The target was a DNA-binding protein from Gammaproteobacteria.

Target sequence: MSIDDEIRAHLERLGVVPLLGGLIPESVTAELLGYAPSYLRRLAAAGQPPLPYVRRGNRRFYKVDDIRRFATETVG

Starting nanobody, numbered sequentially along the chain: QVQLVESGGGLVQPGGSLRLSCVDSRSSSIFSERNWYRQAPGKERELVAALFLARSPTYADSVKGRFTISRDNAKNTVYLQMRDLKPEDTAVYYCNLENVLTGVRSPWGQGTQVTVSS

Computed backbone of the complex, before any changes:
């Protein structure tokens, strides 16, 4: 089972459907990665996000492709 | 908050089989390594088997060929299938998650006792 399959299965369990472009909300991204709910928000506010995000208004979204890349680079 | 619950232990004769289960009542991160450890009386806890994503599982040399780690993501359950059990396998078995991104390890549960004795 690939990392993509794991991400997709997890999103299905959460009832989350990615937006156009594969975008998922910051809180869902934190849960997927195993971070505390506010972790990504605090790092983004400090100018040190661990992976890229897209801003839509006051909300941050993360691309599934970027999450996969982050995981691949981190776990080796 | 989250505590893993081990089950499936018991008393068996040498050569017997058991399947241990470990249920995580919450969805864990996909980046958690699923581990089985054991601790015999008077000894330190030792890693028995580890499973991460689609990688080949790793095993302690003493259990290779006899034990199999697997998982069922739909049930948030990790298994340890033990075959050809020996007296030296007698221990309390613990499951544990370690997030490889954060280094955070789940709390240890109560474990499940496996006793191999004639």

Nothing was tested at the bench, and all structures and effects on binding described here were computational predictions.

## Serine 29

The first variant, S to D at position 29 in CDR1, scored below the starting sequence. S29 had hydrogen-bonded to the backbone of target L32 and L33, whereas the variant could not be placed reliably. Aspartate normally cannot donate a hydrogen bond, and its charge may have been unwelcome near backbone carbonyls.

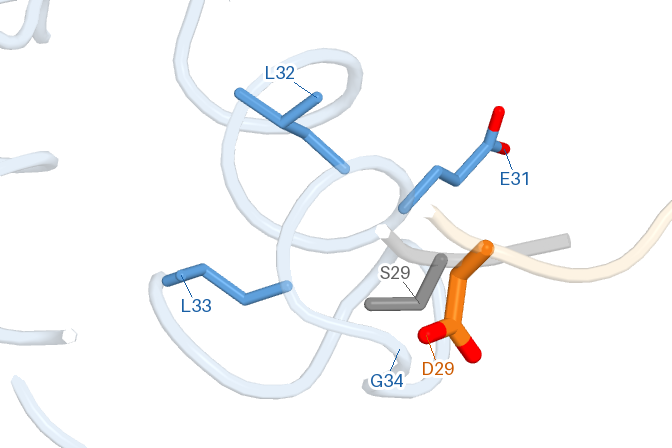
S to D at position 29 beside target E31, L32, L33 and G34, with the old side chain gray, the new one orange and target residues blue. Each close-up shows one of several predicted models, with close polar atoms joined by dashes; a bond that most other predictions lack is treated as absent in the text.

## Arginine 55

Changing R to T at position 55 in CDR2 gave a poorer predicted binder. The arginine had formed a hydrogen bond to the backbone of G76, the target's last residue. Threonine was probably too short to reach it, although the variant's placement was uncertain.

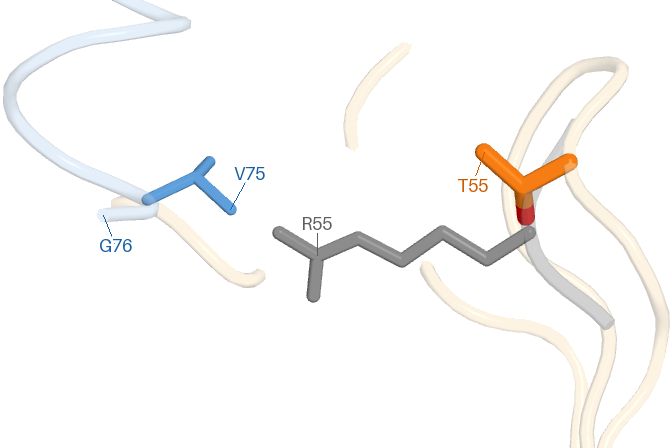
R to T at position 55, with target V75 and G76.

## Isoleucine 30

The predicted effect of I to V at position 30 in CDR1 was negative. I30 had rested against target E6, I7, H10 and L32, all helical residues. The model found no dependable arrangement with valine, which may have filled this space less well with one carbon fewer.

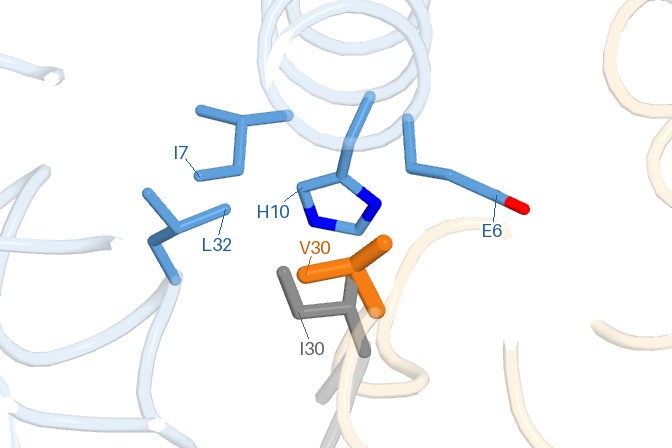
I to V at position 30, with target E6, I7, H10 and L32.

## Positions 30 and 55

A variant combining I to T at position 30 with R to L at position 55 was expected to be a weaker binder. Threonine brought a hydroxyl to a largely nonpolar contact, and leucine had no side-chain donor for target G76. The resulting complex was uncertain, and either mutation could have been responsible.

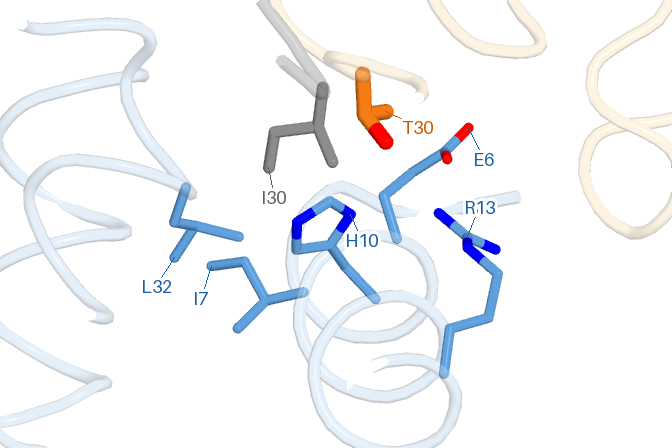
I to T at position 30, laid onto the earlier design's pose, with target E6, I7, H10, R13 and L32.

## Positions 31 and 53

Together, F to I at position 31 in CDR1 and L to K at position 53 in CDR2 scored below the parent sequence. F31 had lain against target L32, L33 and A71, and L53 against target I3 and E6. Losing the ring or adding a charge could each have disturbed this packing, but no reliable structure emerged to distinguish them.

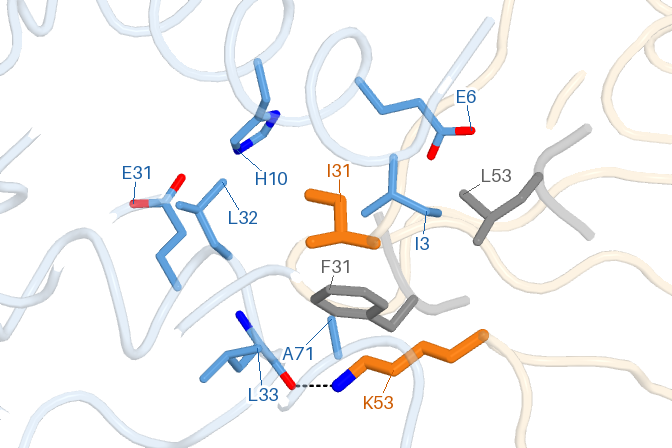
F to I at position 31 and L to K at position 53, with target I3, E6, L32, L33 and A71.

## Serine 27

S to T at position 27 in CDR1 produced a better predicted binder, which became the parent sequence. Serine had grazed target H10 and R13, and threonine grazed only H10, while binder I30 lost contact with target L32. These contacts did not explain the gain.

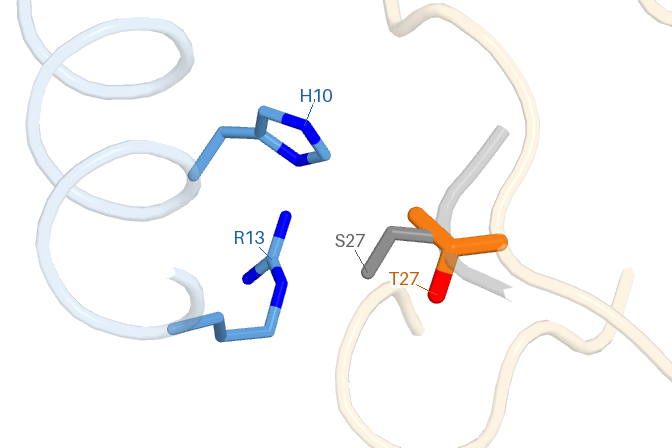
S to T at position 27, with target H10 and R13.

## An acidic residue at position 53

With L to E at position 53, the variant was expected to be a much weaker binder. Leucine had covered target I3 and E6, and its replacement left the binding mode unresolved. A carboxylate would plausibly have been repelled by E6 and poorly matched to nonpolar I3.

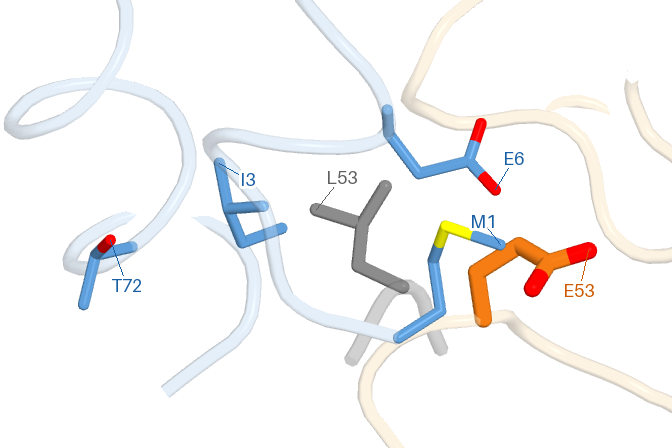
L to E at position 53, with target M1, I3, E6 and T72.

## An isomer at position 53

The mutation L to I at position 53 also had a negative predicted effect, and the complex was again uncertain. Isoleucine is as large and nonpolar as leucine but branches nearer the backbone. The fit against target I3 and E6 therefore seemed to depend on shape as well as hydrophobicity.

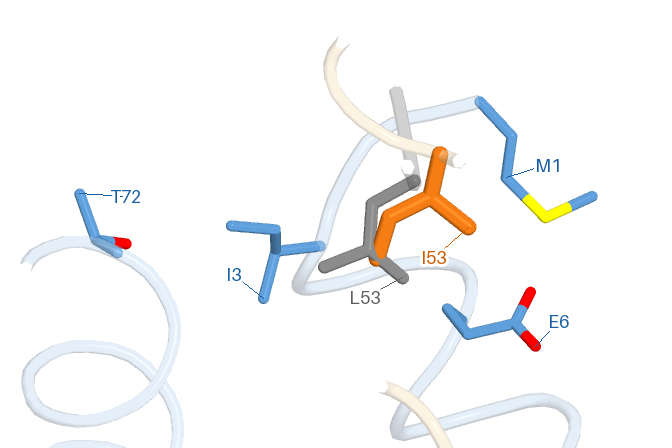
L to I at position 53, with target M1, I3, E6 and T72.

## Phenylalanine 52

The variant carrying F to L at position 52 in CDR2 scored below the parent sequence. The ring had only brushed target A71 and T72, and the leucine variant had no trustworthy placement. So slight a contact did little to explain the loss.

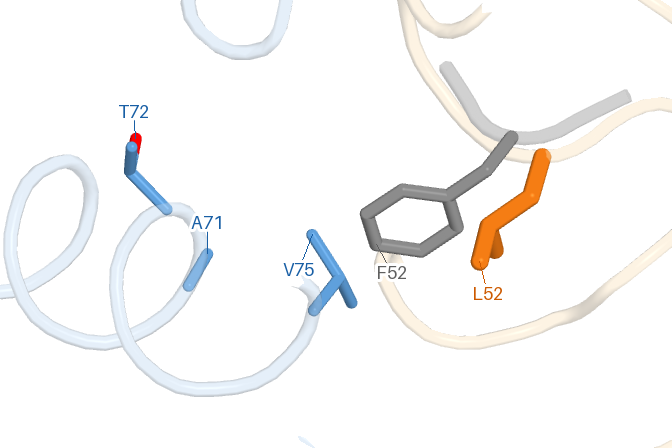
F to L at position 52, with target A71, T72 and V75.

## Leucine 101

Replacing L with V at position 101 in CDR3 gave a better predicted binder, and the mutation was carried forward. Valine kept leucine's contacts with target L33, Y35 and A71 but relinquished F70 and T74. Meanwhile, binder F52 settled against target T72, and binder V100 left target V75. The smaller side chain may have let the loops seat more comfortably.

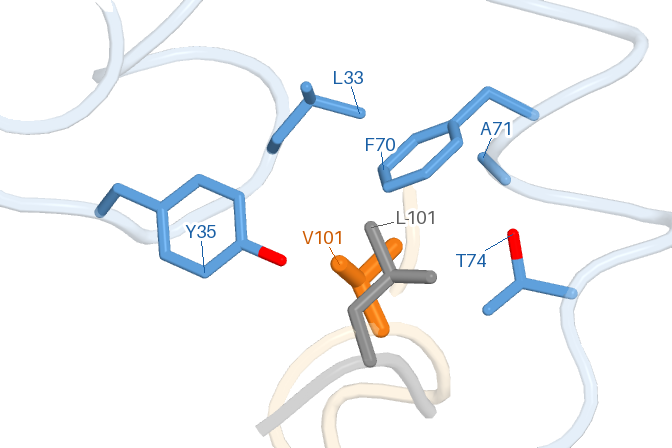
L to V at position 101, with target L33, Y35, F70, A71 and T74.

## Valine at position 31

F to V at position 31 had a strongly negative predicted effect. In the parent sequence, the ring reached target I7, L32, L33, I67 and A71, but valine retained only L33 and A71. Binder I30 gained contacts with target I3, E6 and the L32 backbone, while S29, F52 and L53 each lost one of their target partners. The shift suggested that the ring had anchored the interface in a hydrophobic pocket.

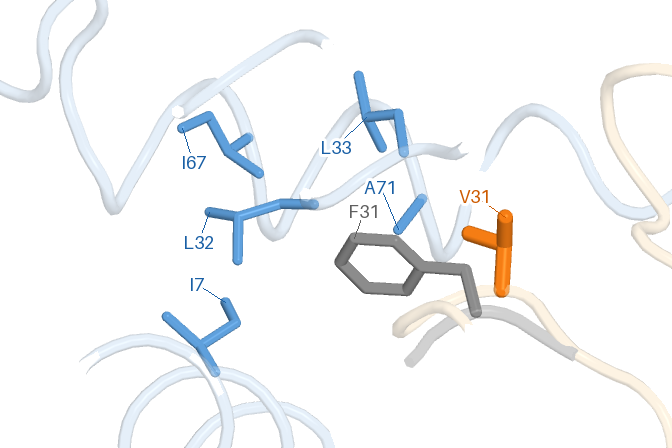
F to V at position 31, with target I7, L32, L33, I67 and A71.

## Position 52 revisited

Made in the current parent sequence, F to L at position 52 again yielded a poorer predicted binder. Phenylalanine now leaned on target T72, whereas leucine kept no persistent contact with the target. The ring's reach probably mattered here.

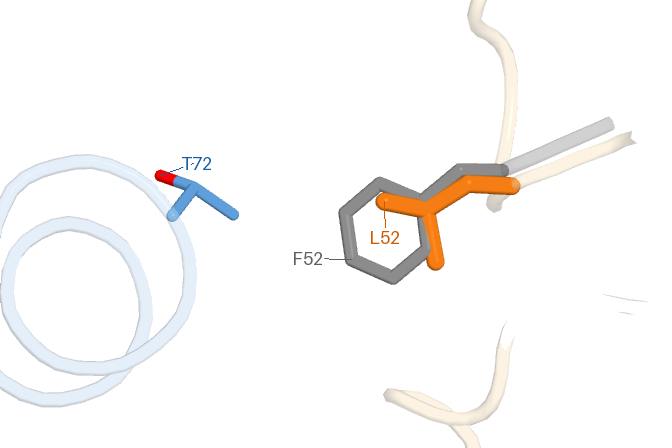
F to L at position 52, with target T72.

## Positions 28 and 54

A variant with S to R at position 28 in CDR1 and A to I at position 54 in CDR2 scored above the parent sequence and replaced it. S28 had made no lasting contact, but arginine lay against target E31, formed a salt bridge with it, and made a backbone hydrogen bond to target H10. I54 kept alanine's backbone hydrogen bond to target E6 and added packing against M1, S2, I3 and E6.

Nearby, binder I30 gained contact with target E6 and a backbone-to-backbone hydrogen bond with L32. Binder S29 and R55 lost their bonds to the backbone of target L32 and T72, respectively. Both mutations plausibly helped, but this variant could not apportion the credit.

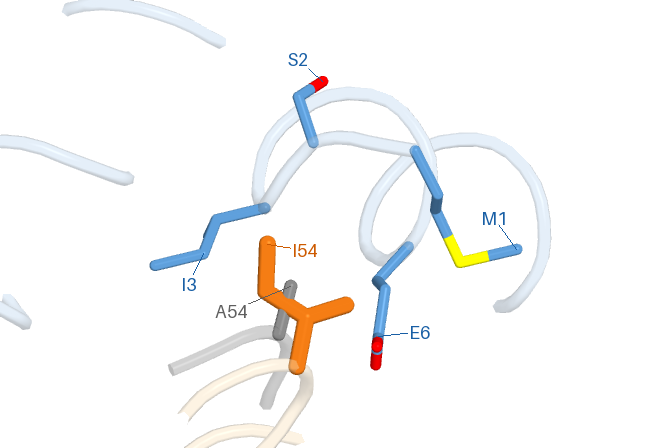
A to I at position 54, with target M1, S2, I3 and E6.

## Arginine 28

R to A at position 28 was expected to give a weaker binder. Alanine held neither target E31 nor H10, and the hydrogen bond to target L32 passed from binder I30 back to S29. This single mutation supported a contribution from the arginine, probably through its salt bridge and its influence on the loop.

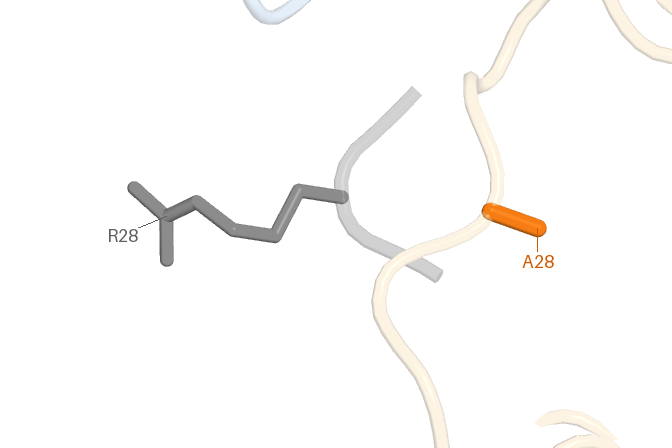
R to A at position 28, with the old binder laid onto the new pose and no target residue close enough to draw.

## Positions 28 and 31

Pairing R to T at position 28 with F to L at position 31 made a far poorer predicted binder. Threonine could not form the salt bridge to target E31, and leucine lacked the ring that had spanned target I7, L32, L33, I67, A71 and T72. The variant could not be positioned with confidence, and the mutations' separate effects remained unknown.

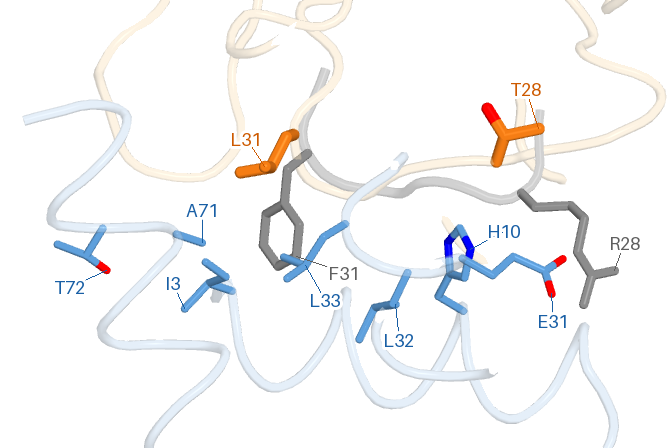
R to T at position 28 and F to L at position 31, with target H10, E31, L32, L33 and A71.

## Isoleucine 54

The variant with I to F at position 54 scored far below the parent sequence. Phenylalanine still met target M1, S2 and E6, but lost the contact with I3 and the backbone hydrogen bond to E6. Binder L53 also parted from E6. The ring appeared too bulky to let CDR2 lie close against this helix.

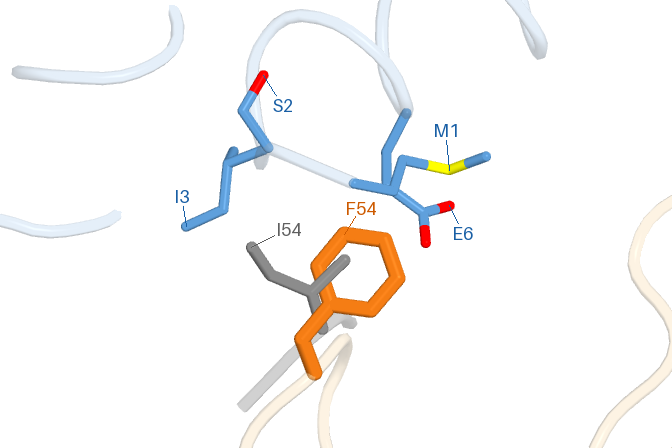
I to F at position 54, with target M1, S2, I3 and E6.

## Tyrosine at position 31

For F to Y at position 31, the predicted effect was large and negative. Phenylalanine had occupied the mostly nonpolar pocket around target I7, L33 and I67, where an added hydroxyl would probably have been crowded or lacked a partner. The variant's structure was too uncertain to confirm this.

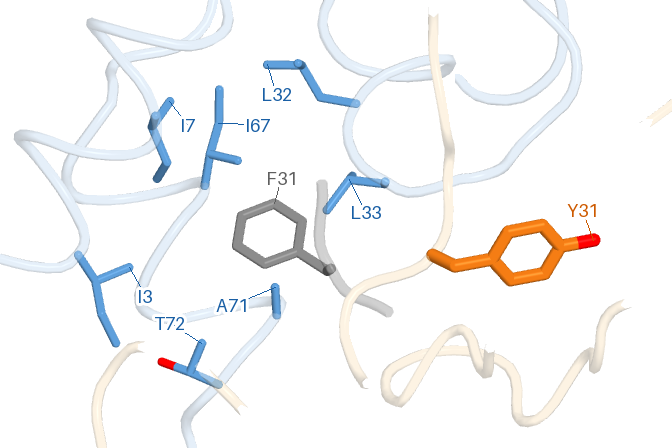
F to Y at position 31, laid onto the earlier design's pose, with target I7, L32, L33, I67 and A71.

## Proline and glycine at positions 28 and 54

R to P at position 28 together with I to G at position 54 was expected to give a much weaker binder. Proline lost the interactions with target H10 and E31, and glycine kept only a faint contact with target I3. Binder I30 lost its contacts with target E6 and L32, while S29 regained its bond to L32. Both mutations removed contacts and may have altered loop conformation, so neither could be blamed alone.

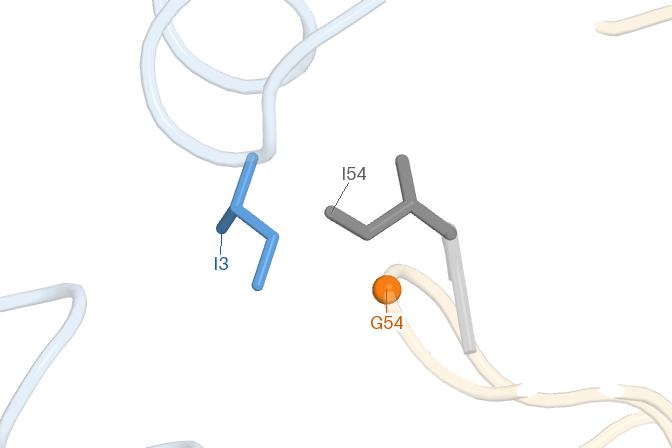
I to G at position 54, with the old binder laid onto the new pose and target I3 drawn.

## The resulting design

The best design carried S to T at position 27, S to R at 28, A to I at 54 and L to V at 101. It scored far above the starting nanobody, and its interface was predicted with confidence.

Final sequence: QVQLVESGGGLVQPGGSLRLSCVDSRTRSIFSERNWYRQAPGKERELVAALFLIRSPTYADSVKGRFTISRDNAKNTVYLQMRDLKPEDTAVYYCNLENVVTGVRSPWGQGTQVTVSS

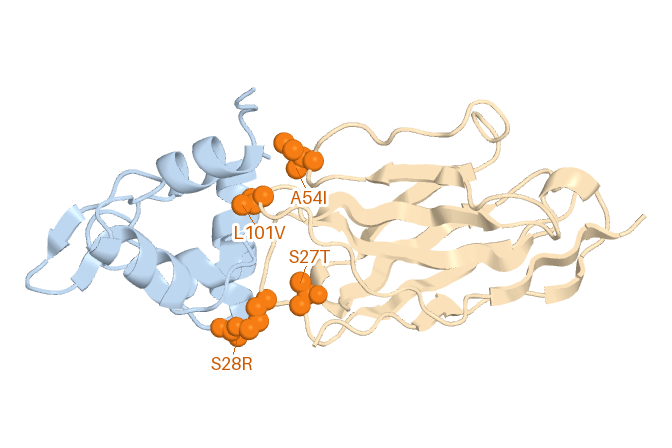
The whole final complex, with the target pale blue, the binder pale orange and side chains that differ from the start as orange spheres.

## What the target favored

The predictions favored closely fitted nonpolar side chains, supported by charge pairs. At the centre, binder F31 filled the pocket around target I7, L32, L33, I67 and A71, with I30 alongside and F52 against target T72. Binder L53 and I54 covered the target's N-terminal region around I3 and E6, and the compact V101 suited target L33, Y35 and A71. Arginine at position 28 paired with target E31, and threonine was preferred to serine at 27 for unclear reasons. The binder's framework R71 formed a salt bridge with target E6, N99 bonded to the L33 backbone and T102 touched Y35, although none of these positions was varied.

The predictions argued against acidic residues at binder positions 29 and 53, smaller side chains at 28, 30, 31, 52 and 55, a hydroxyl on the ring at 31, and an aromatic ring at 54. Even exchanging leucine for isoleucine at 53 was disfavored, suggesting that this surface called for the right shape as well as the right chemistry.